A nanobody against a glutaredoxin domain-containing protein

The target, a glutaredoxin domain-containing protein from a Nitrospinota bacterium, is represented by this sequence: MEVSVQASSRKDVVDEGNVDSLLDGVADVYSTKSRKVIHLNIKKENPAREDVLALLMGRSGTLRAPVIKHRNTLIVGFDEETYAKVLQ

The starting binder is a 113-residue nanobody: QVQLVESGGGLVQPGRSLRLSCAASGYTVSIFGTAWYRQAPGKQRELVASIRGDGSTEYADSVKGRFTISRDNGKNTVYLQMNSLKPEDTAVYYCNVGSNSYWGQGTQVTVSS

The predicted pose of the binder on its target:
């Protein structure tokens, strides 16, 4: 199981200027905001970059936590069912 | 900051070929879509070719069979191979990314007999 760690310093901050490297190899994105899980497949849906970033970033313009990158799936925000489905 | 730099334009005779390049920074061409547009004098800018994040492509009818869009993900660069050029292909060619309409400065292609 591959698990990424949330950045906690300025050197490790992920924002719109460096987020594309996190998306390398990613097909599926699961974003949890306000108890709502949104699923997006970048490879199949061809979303605009700003639409993908809107799923990932918080009000500060930085990547929301927690973050897990597992194989070709990126999970932002916590949802127990999503974690169970993706990480099994 | 998204930056796009077009290159490869020039003056060529009809029937010849050119390859345009669009070098991107602040935007990853292997993930997100990129398009080529052109604008001839006195005309509106028109879509020429596009490549989506999944690699699928679309072309304007006027260039199908003659132009090919492709990308080199290692160089973060998108190409437009233009074969069998005609005088009506004369235009400034621009690459474009995203719904925010990021554009390069353009590269001139002139096809004249």
């Amino acid at each position: 199981m591959e698990v990424s760690v949330q950045a906690s310093s300025r050197k490790d901050v992920v924002d719109e200027g460096n987020v594309d490297s996190l998306l390398d190899g990613v097909a599926d994105v699961y974003s949890t905001k306000s108890r709502k899980v949104i699923h997006l497949n970048i490879k199949k849906e061809n979303p605009a970059r700003e639409d993908v970033l809107a799923l990932l970033m918080g009000r500060s313009g930085t990547l929301r936590a927690p973050v897990i990158k597992h194989r070709n799936t990126l999970i932002v925000g916590f949802d127990e069912e999503t974690y169970a489905k993706v990480l099994q | 900051q998204v930056q796009l730099v077009e290159s490869g334009g020039g003056l060529v005779q009809p029937g010849r070929s050119l390859r345009l390049s669009c070098a991107a920074s602040g935007y990853t061409v292997s993930i997100f879509g990129t398009a080529w547009y052109r604008q001839a004098p006195g005309k509106q800018r028109e879509l020429v070719a596009s490549i989506r994040g999944d690699g699928s492509t679309e072309y304007a009818d006027s260039v199908k069979g003659r132009f090919t869009i492709s990308r080199d993900n290692g160089k973060n660069t998108v190409y437009l191979q233009m074969n069998s050029l005609k005088p009506e292909d004369t235009a400034v060619y621009y690459c474009n990314v995203g719904s925010n309409s990021y554009w390069g400065q353009g590269t001139q292609v002139t096809v004249s007999s």

The target site includes the helical residues Asp20, Leu23, Arg49 and Val52 and the loop around Asn46. In the binder's first recognition loop, CDR1, Tyr27 rests on target Arg49, Thr28 hydrogen-bonds to Asp20, Ile31 meets Leu23, and Phe32 lies against Leu23, Ala48, Arg49 and Val52. In CDR2, Arg52, Gly53 and Asp54 gather around target Asn46, and in CDR3, Ser99 hydrogen-bonds to target Glu50.

Numbering runs sequentially along each chain, not by an antibody scheme, and mutations are always in the binder. All structures and binding outcomes here are predictions, with no experimental measurements behind them.

The first design combines Thr28 to Ser with Gly53 to Asn, and is predicted to be a weaker binder than the start. The original residues hydrogen-bond to target Asp20 and Asn46, respectively. The variant cannot be placed reliably, so the cause is unclear, and the starting design remains the current lead.

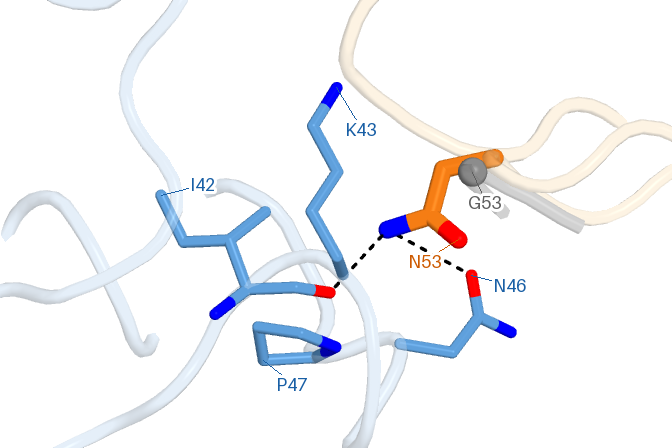
Gly53 to Asn near target Ile42 and Asn46, with the old residue gray, the new one orange and target residues blue. Throughout, dashed lines are the polar contacts of just the one model drawn; only those that persist from model to model count as bonds in the text.

Pairing Gly26 to Thr with Gly53 to Asn gives a design that, according to the prediction, binds better than the current lead. Gly26 only grazes target Arg49, whereas Thr26 makes a backbone hydrogen bond to it and rests on Gly17. Asn53 keeps the backbone bond to target Asn46, packs against it and hydrogen-bonds to the Ile42 backbone. An amide plausibly suits exposed loop backbone, though neither mutation is isolated. Both carry forward.

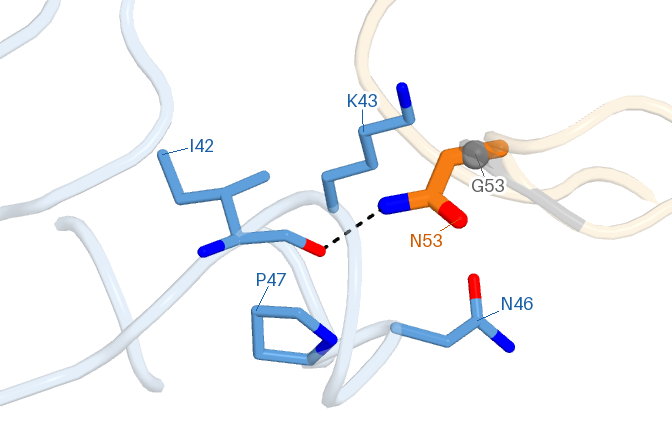
Gly53 to Asn beside target Ile42, Lys43, Asn46 and Pro47.

Thr26 to Ile with Arg52 to Ser makes for a far worse binder in the prediction. In the lead, these positions touch target Gly17, Arg49 and Asn46. No dependable pose emerges, and either losing a hydroxyl at 26 or shortening the side chain at 52 could be responsible.

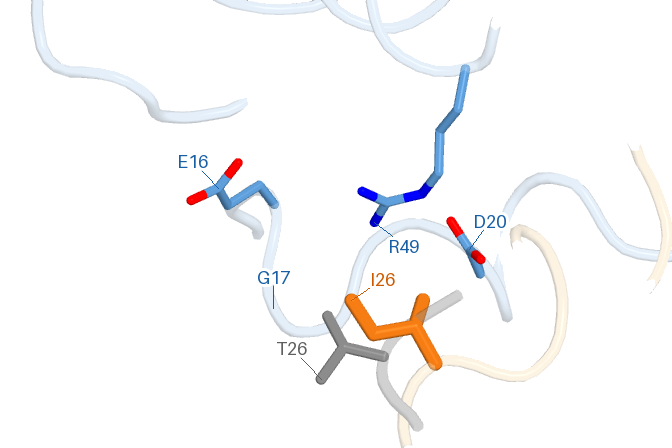
Thr26 to Ile, overlaid on the earlier pose near target Gly17 and Arg49.

After Asn100 to Leu, computed affinity stands below that of the current lead. Neither side chain at this CDR3 position keeps a steady hold on the target, so the contacts do not explain the drop.

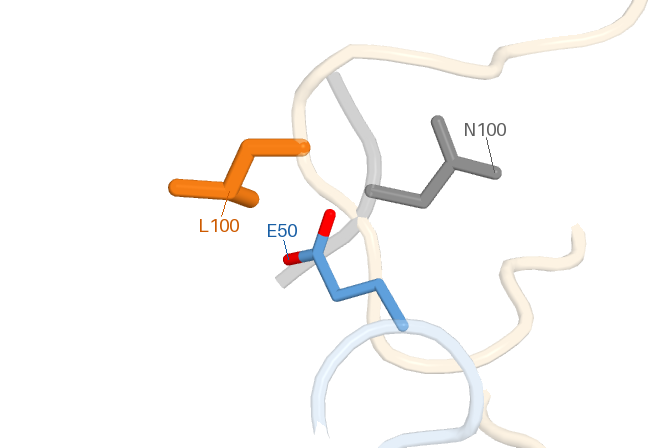
Asn100 to Leu, shown with target Glu50.

With Tyr27 to Arg, Asn53 to Ile and Ser99 to Asn, predicted affinity decreases sharply, and placement is uncertain. Arg27 would bring a positive charge beside target Arg49, Ile53 has no amide for the Ile42 backbone, and Asn99 might disturb the bond to Glu50. Any of these could contribute.

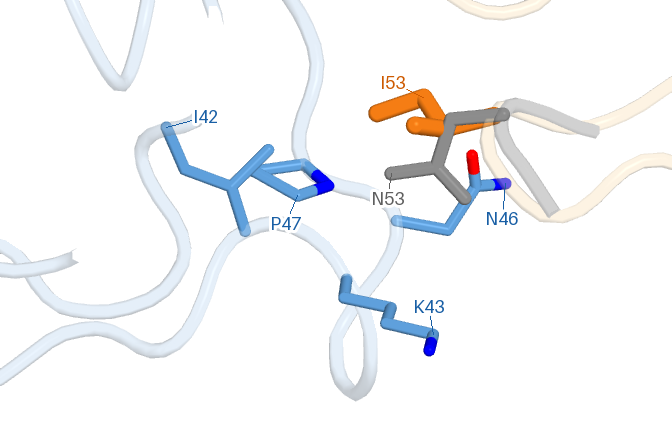
Asn53 to Ile, overlaid on the earlier pose near target Ile42 and Asn46.

Asn53 to Met plus Ser99 to Asn is expected to make the binder stick much less tightly. Even with Tyr27 intact, no clear pose appears. Both mutations replace hydrogen-bonding side chains, and methionine seems a poor partner for the target's loop backbone.

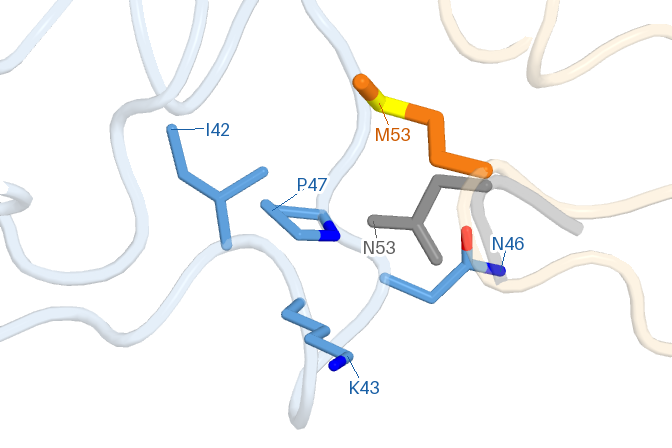
Asn53 to Met, overlaid on the earlier pose near target Ile42 and Asn46.

The design with Thr26 to Gly, Gly33 to Arg and Asn100 to Pro is modelled as a far weaker binder than the current lead. Its position on the target is unresolved. Gly26 gives up the side chain near target Gly17, Arg33 adds bulk where glycine just brushes Asn46, and proline may constrain CDR3.

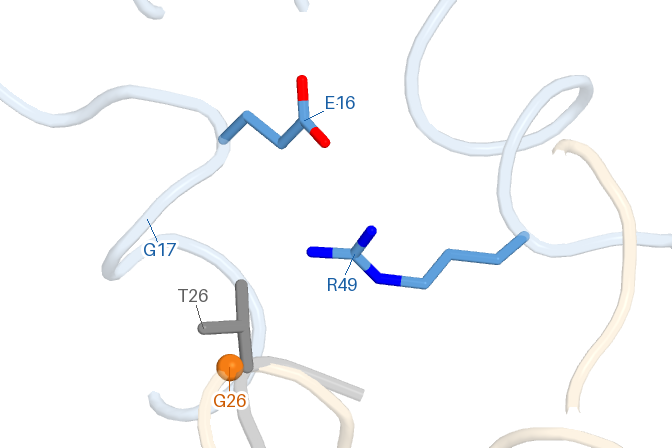
Thr26 to Gly near target Glu16, Gly17 and Arg49.

Tyr27 to Asp, Thr28 to His and Asn100 to Tyr together are predicted to bind far worse than the current lead. The design, which has no reliable pose, removes the ring lying on target Arg49 and the hydroxyl facing Asp20. Those losses are plausible causes, though Tyr100 may also matter.

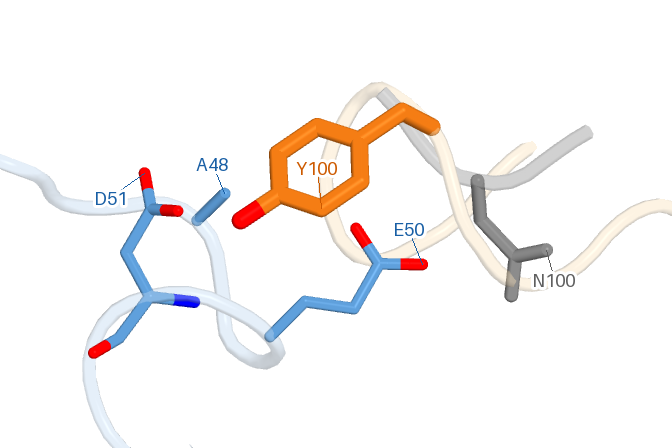
Asn100 to Tyr, overlaid on the earlier pose near target Ala48, Glu50 and Asp51.

Gly98 to Asp makes for an essentially unchanged binder in the prediction. Glycine here in CDR3 has no lasting contact, and aspartate only skims target Ala48. Binder Asn53 gains a hydrogen bond to the Pro47 backbone while Thr26 loses its contacts with Gly17 and Arg49, perhaps an even trade. The mutation is not kept.

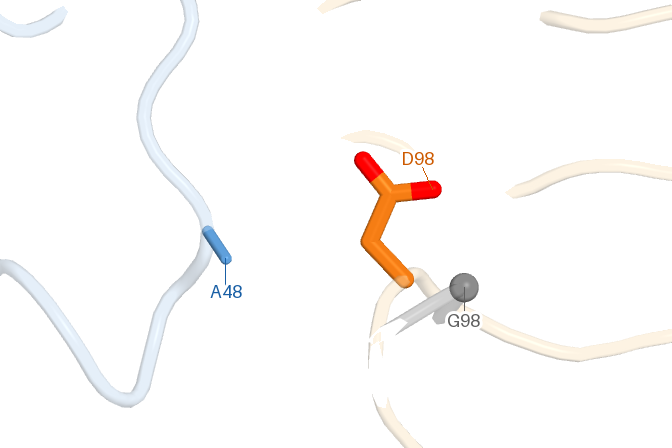
Gly98 to Asp beside target Ala48.

After Arg52 to Leu, predicted affinity stands above that of the current lead. Both side chains lie against target Asn46, but binder Asn53 now also packs against Ile42 and hydrogen-bonds to the Pro47 backbone, while Ser99 loses its bond to Glu50. Leucine, uncharged but still substantial, may let CDR2 settle more closely. This design becomes the lead.

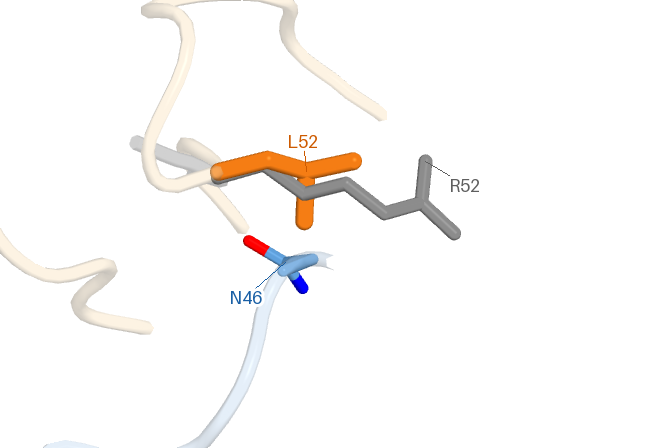
Arg52 to Leu beside target Asn46.

With Thr26 to Arg and Tyr27 to Asp, computed affinity falls steeply. The lead's residues touch target Gly17 and Arg49, while their replacements cannot be located with confidence. Aspartate might seem a natural partner for Arg49, but charge may be no substitute for a broad aromatic face, and Arg26 could be repelled.

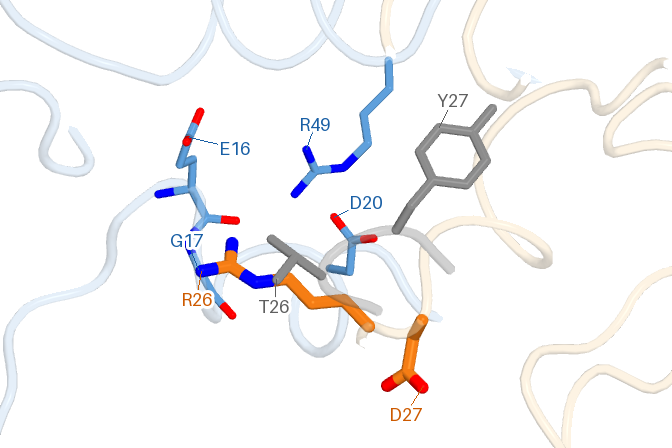
Thr26 to Arg and Tyr27 to Asp, overlaid on the earlier pose near target Gly17 and Arg49.

Ile31 to Thr, Phe32 to Val and Asp54 to Val are together expected to make the binder stick far less tightly. In the lead, Ile31 and Phe32 share target Leu23, Phe32 also reaches Arg49 and Val52, and Asp54 now lies against Lys43. No settled pose results, possibly because the hydrophobic cover shrinks and a complementary charge disappears.

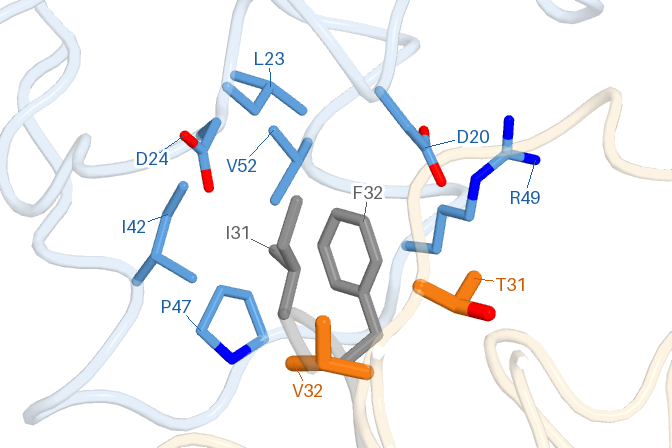
Phe32 to Val and Ile31 to Thr, overlaid on the earlier pose near target Leu23, Arg49 and Val52.

The design with Tyr27 to Trp, Thr28 to Val and Asn53 to Gln is predicted to be a much weaker binder than the current lead. These swaps look conservative, yet leave no trustworthy pose. Valine lacks a hydroxyl for target Asp20, tryptophan may crowd Arg49, and glutamine may overshoot the Ile42 and Pro47 backbone.

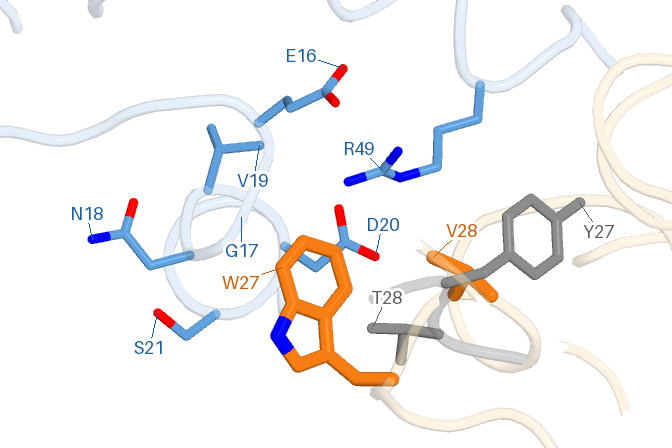
Tyr27 to Trp and Thr28 to Val, overlaid on the earlier pose near target Asp20 and Arg49.

Combining Thr28 to Ser, Gly98 to Asp and Ser101 to Asn gives a design computed to bind better than the current lead. Ser28 preserves threonine's packing and both hydrogen bonds with target Asp20. Asp98 grazes Ala48, position 101 has no steady contact before or after, and binder Thr26 loses its backbone bond to Arg49. These contacts do not explain the gain. Ser28 also appears in the first design, so its effect may depend on context. All three mutations carry forward.

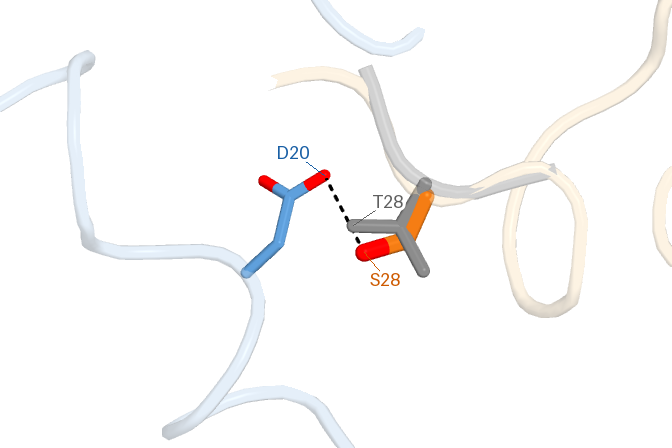
Thr28 to Ser beside target Asp20.

Tyr27 to Asp with Leu52 to Ser makes for a far worse predicted binder. Small polar residues replace the larger ones resting on target Arg49 and Asn46. Lost packing is a likely reason, though the variant's placement is too uncertain to tell.

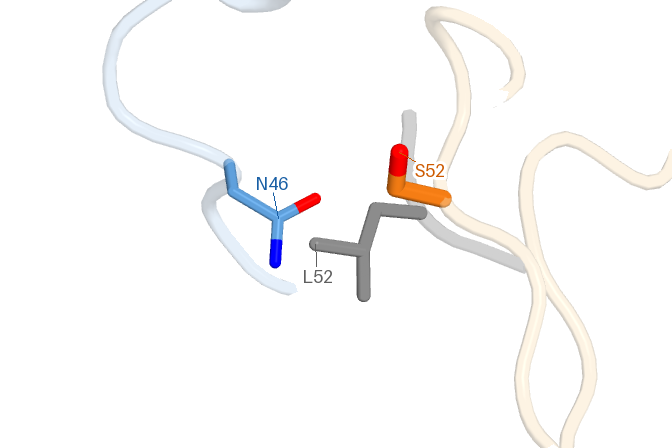
Leu52 to Ser, overlaid on the earlier pose beside target Asn46.

After Phe32 to Glu and Asn53 to Leu, modelled affinity stands far below that of the current lead, with no convincing pose. Glutamate would put a charge against hydrophobic target Leu23 and Val52, and leucine cannot reproduce the amide's bonds to Ile42 and Pro47.

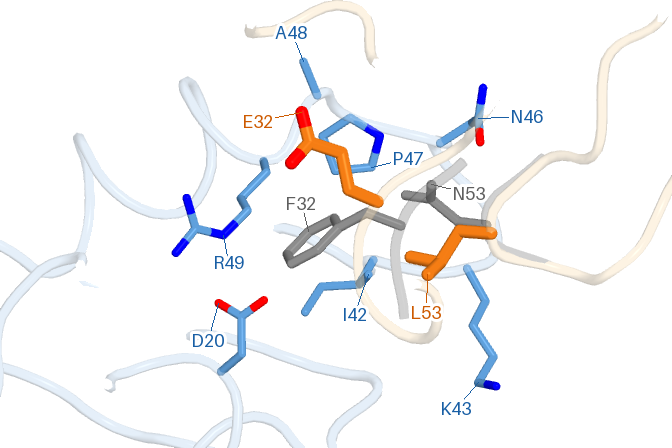
Asn53 to Leu and Phe32 to Glu, overlaid on the earlier pose near target Ile42, Asn46 and Arg49.

The best design overall carries Thr26, Ser28, Leu52, Asn53, Asp98 and Asn101. It is predicted to bind far better than the start, with a confidently modelled interface: QVQLVESGGGLVQPGRSLRLSCAASTYSVSIFGTAWYRQAPGKQRELVASILNDGSTEYADSVKGRFTISRDNGKNTVYLQMNSLKPEDTAVYYCNVDSNNYWGQGTQVTVSS

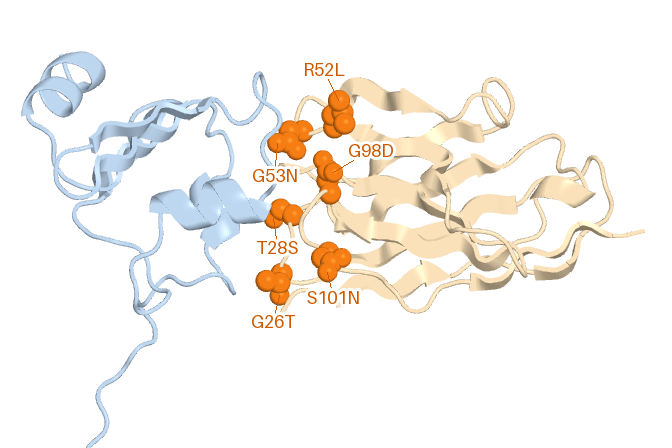
The final complex, with the target pale blue, the binder pale orange and the mutated side chains as orange spheres.

The predictions favor an interface carried by CDR1 and CDR2. In CDR1, that means threonine at 26 against target Gly17, tyrosine at 27 on Arg49, a small hydroxyl side chain at 28 for Asp20, and hydrophobic Ile31 and Phe32 over the patch formed by Leu23 and Val52. In CDR2, it means leucine at 52 on target Asn46, asparagine at 53 for the Ile42 and Pro47 backbone, and aspartate at 54 beside Lys43. Only the gain from Leu52 is isolated by a single mutation.

The predictions disfavor leucine at binder position 100, despite its lack of steady contact. On the less direct evidence of combined mutations, they also argue against a charge at 27, a smaller or charged residue at 32, serine at 52, and a hydrophobic or longer side chain at 53.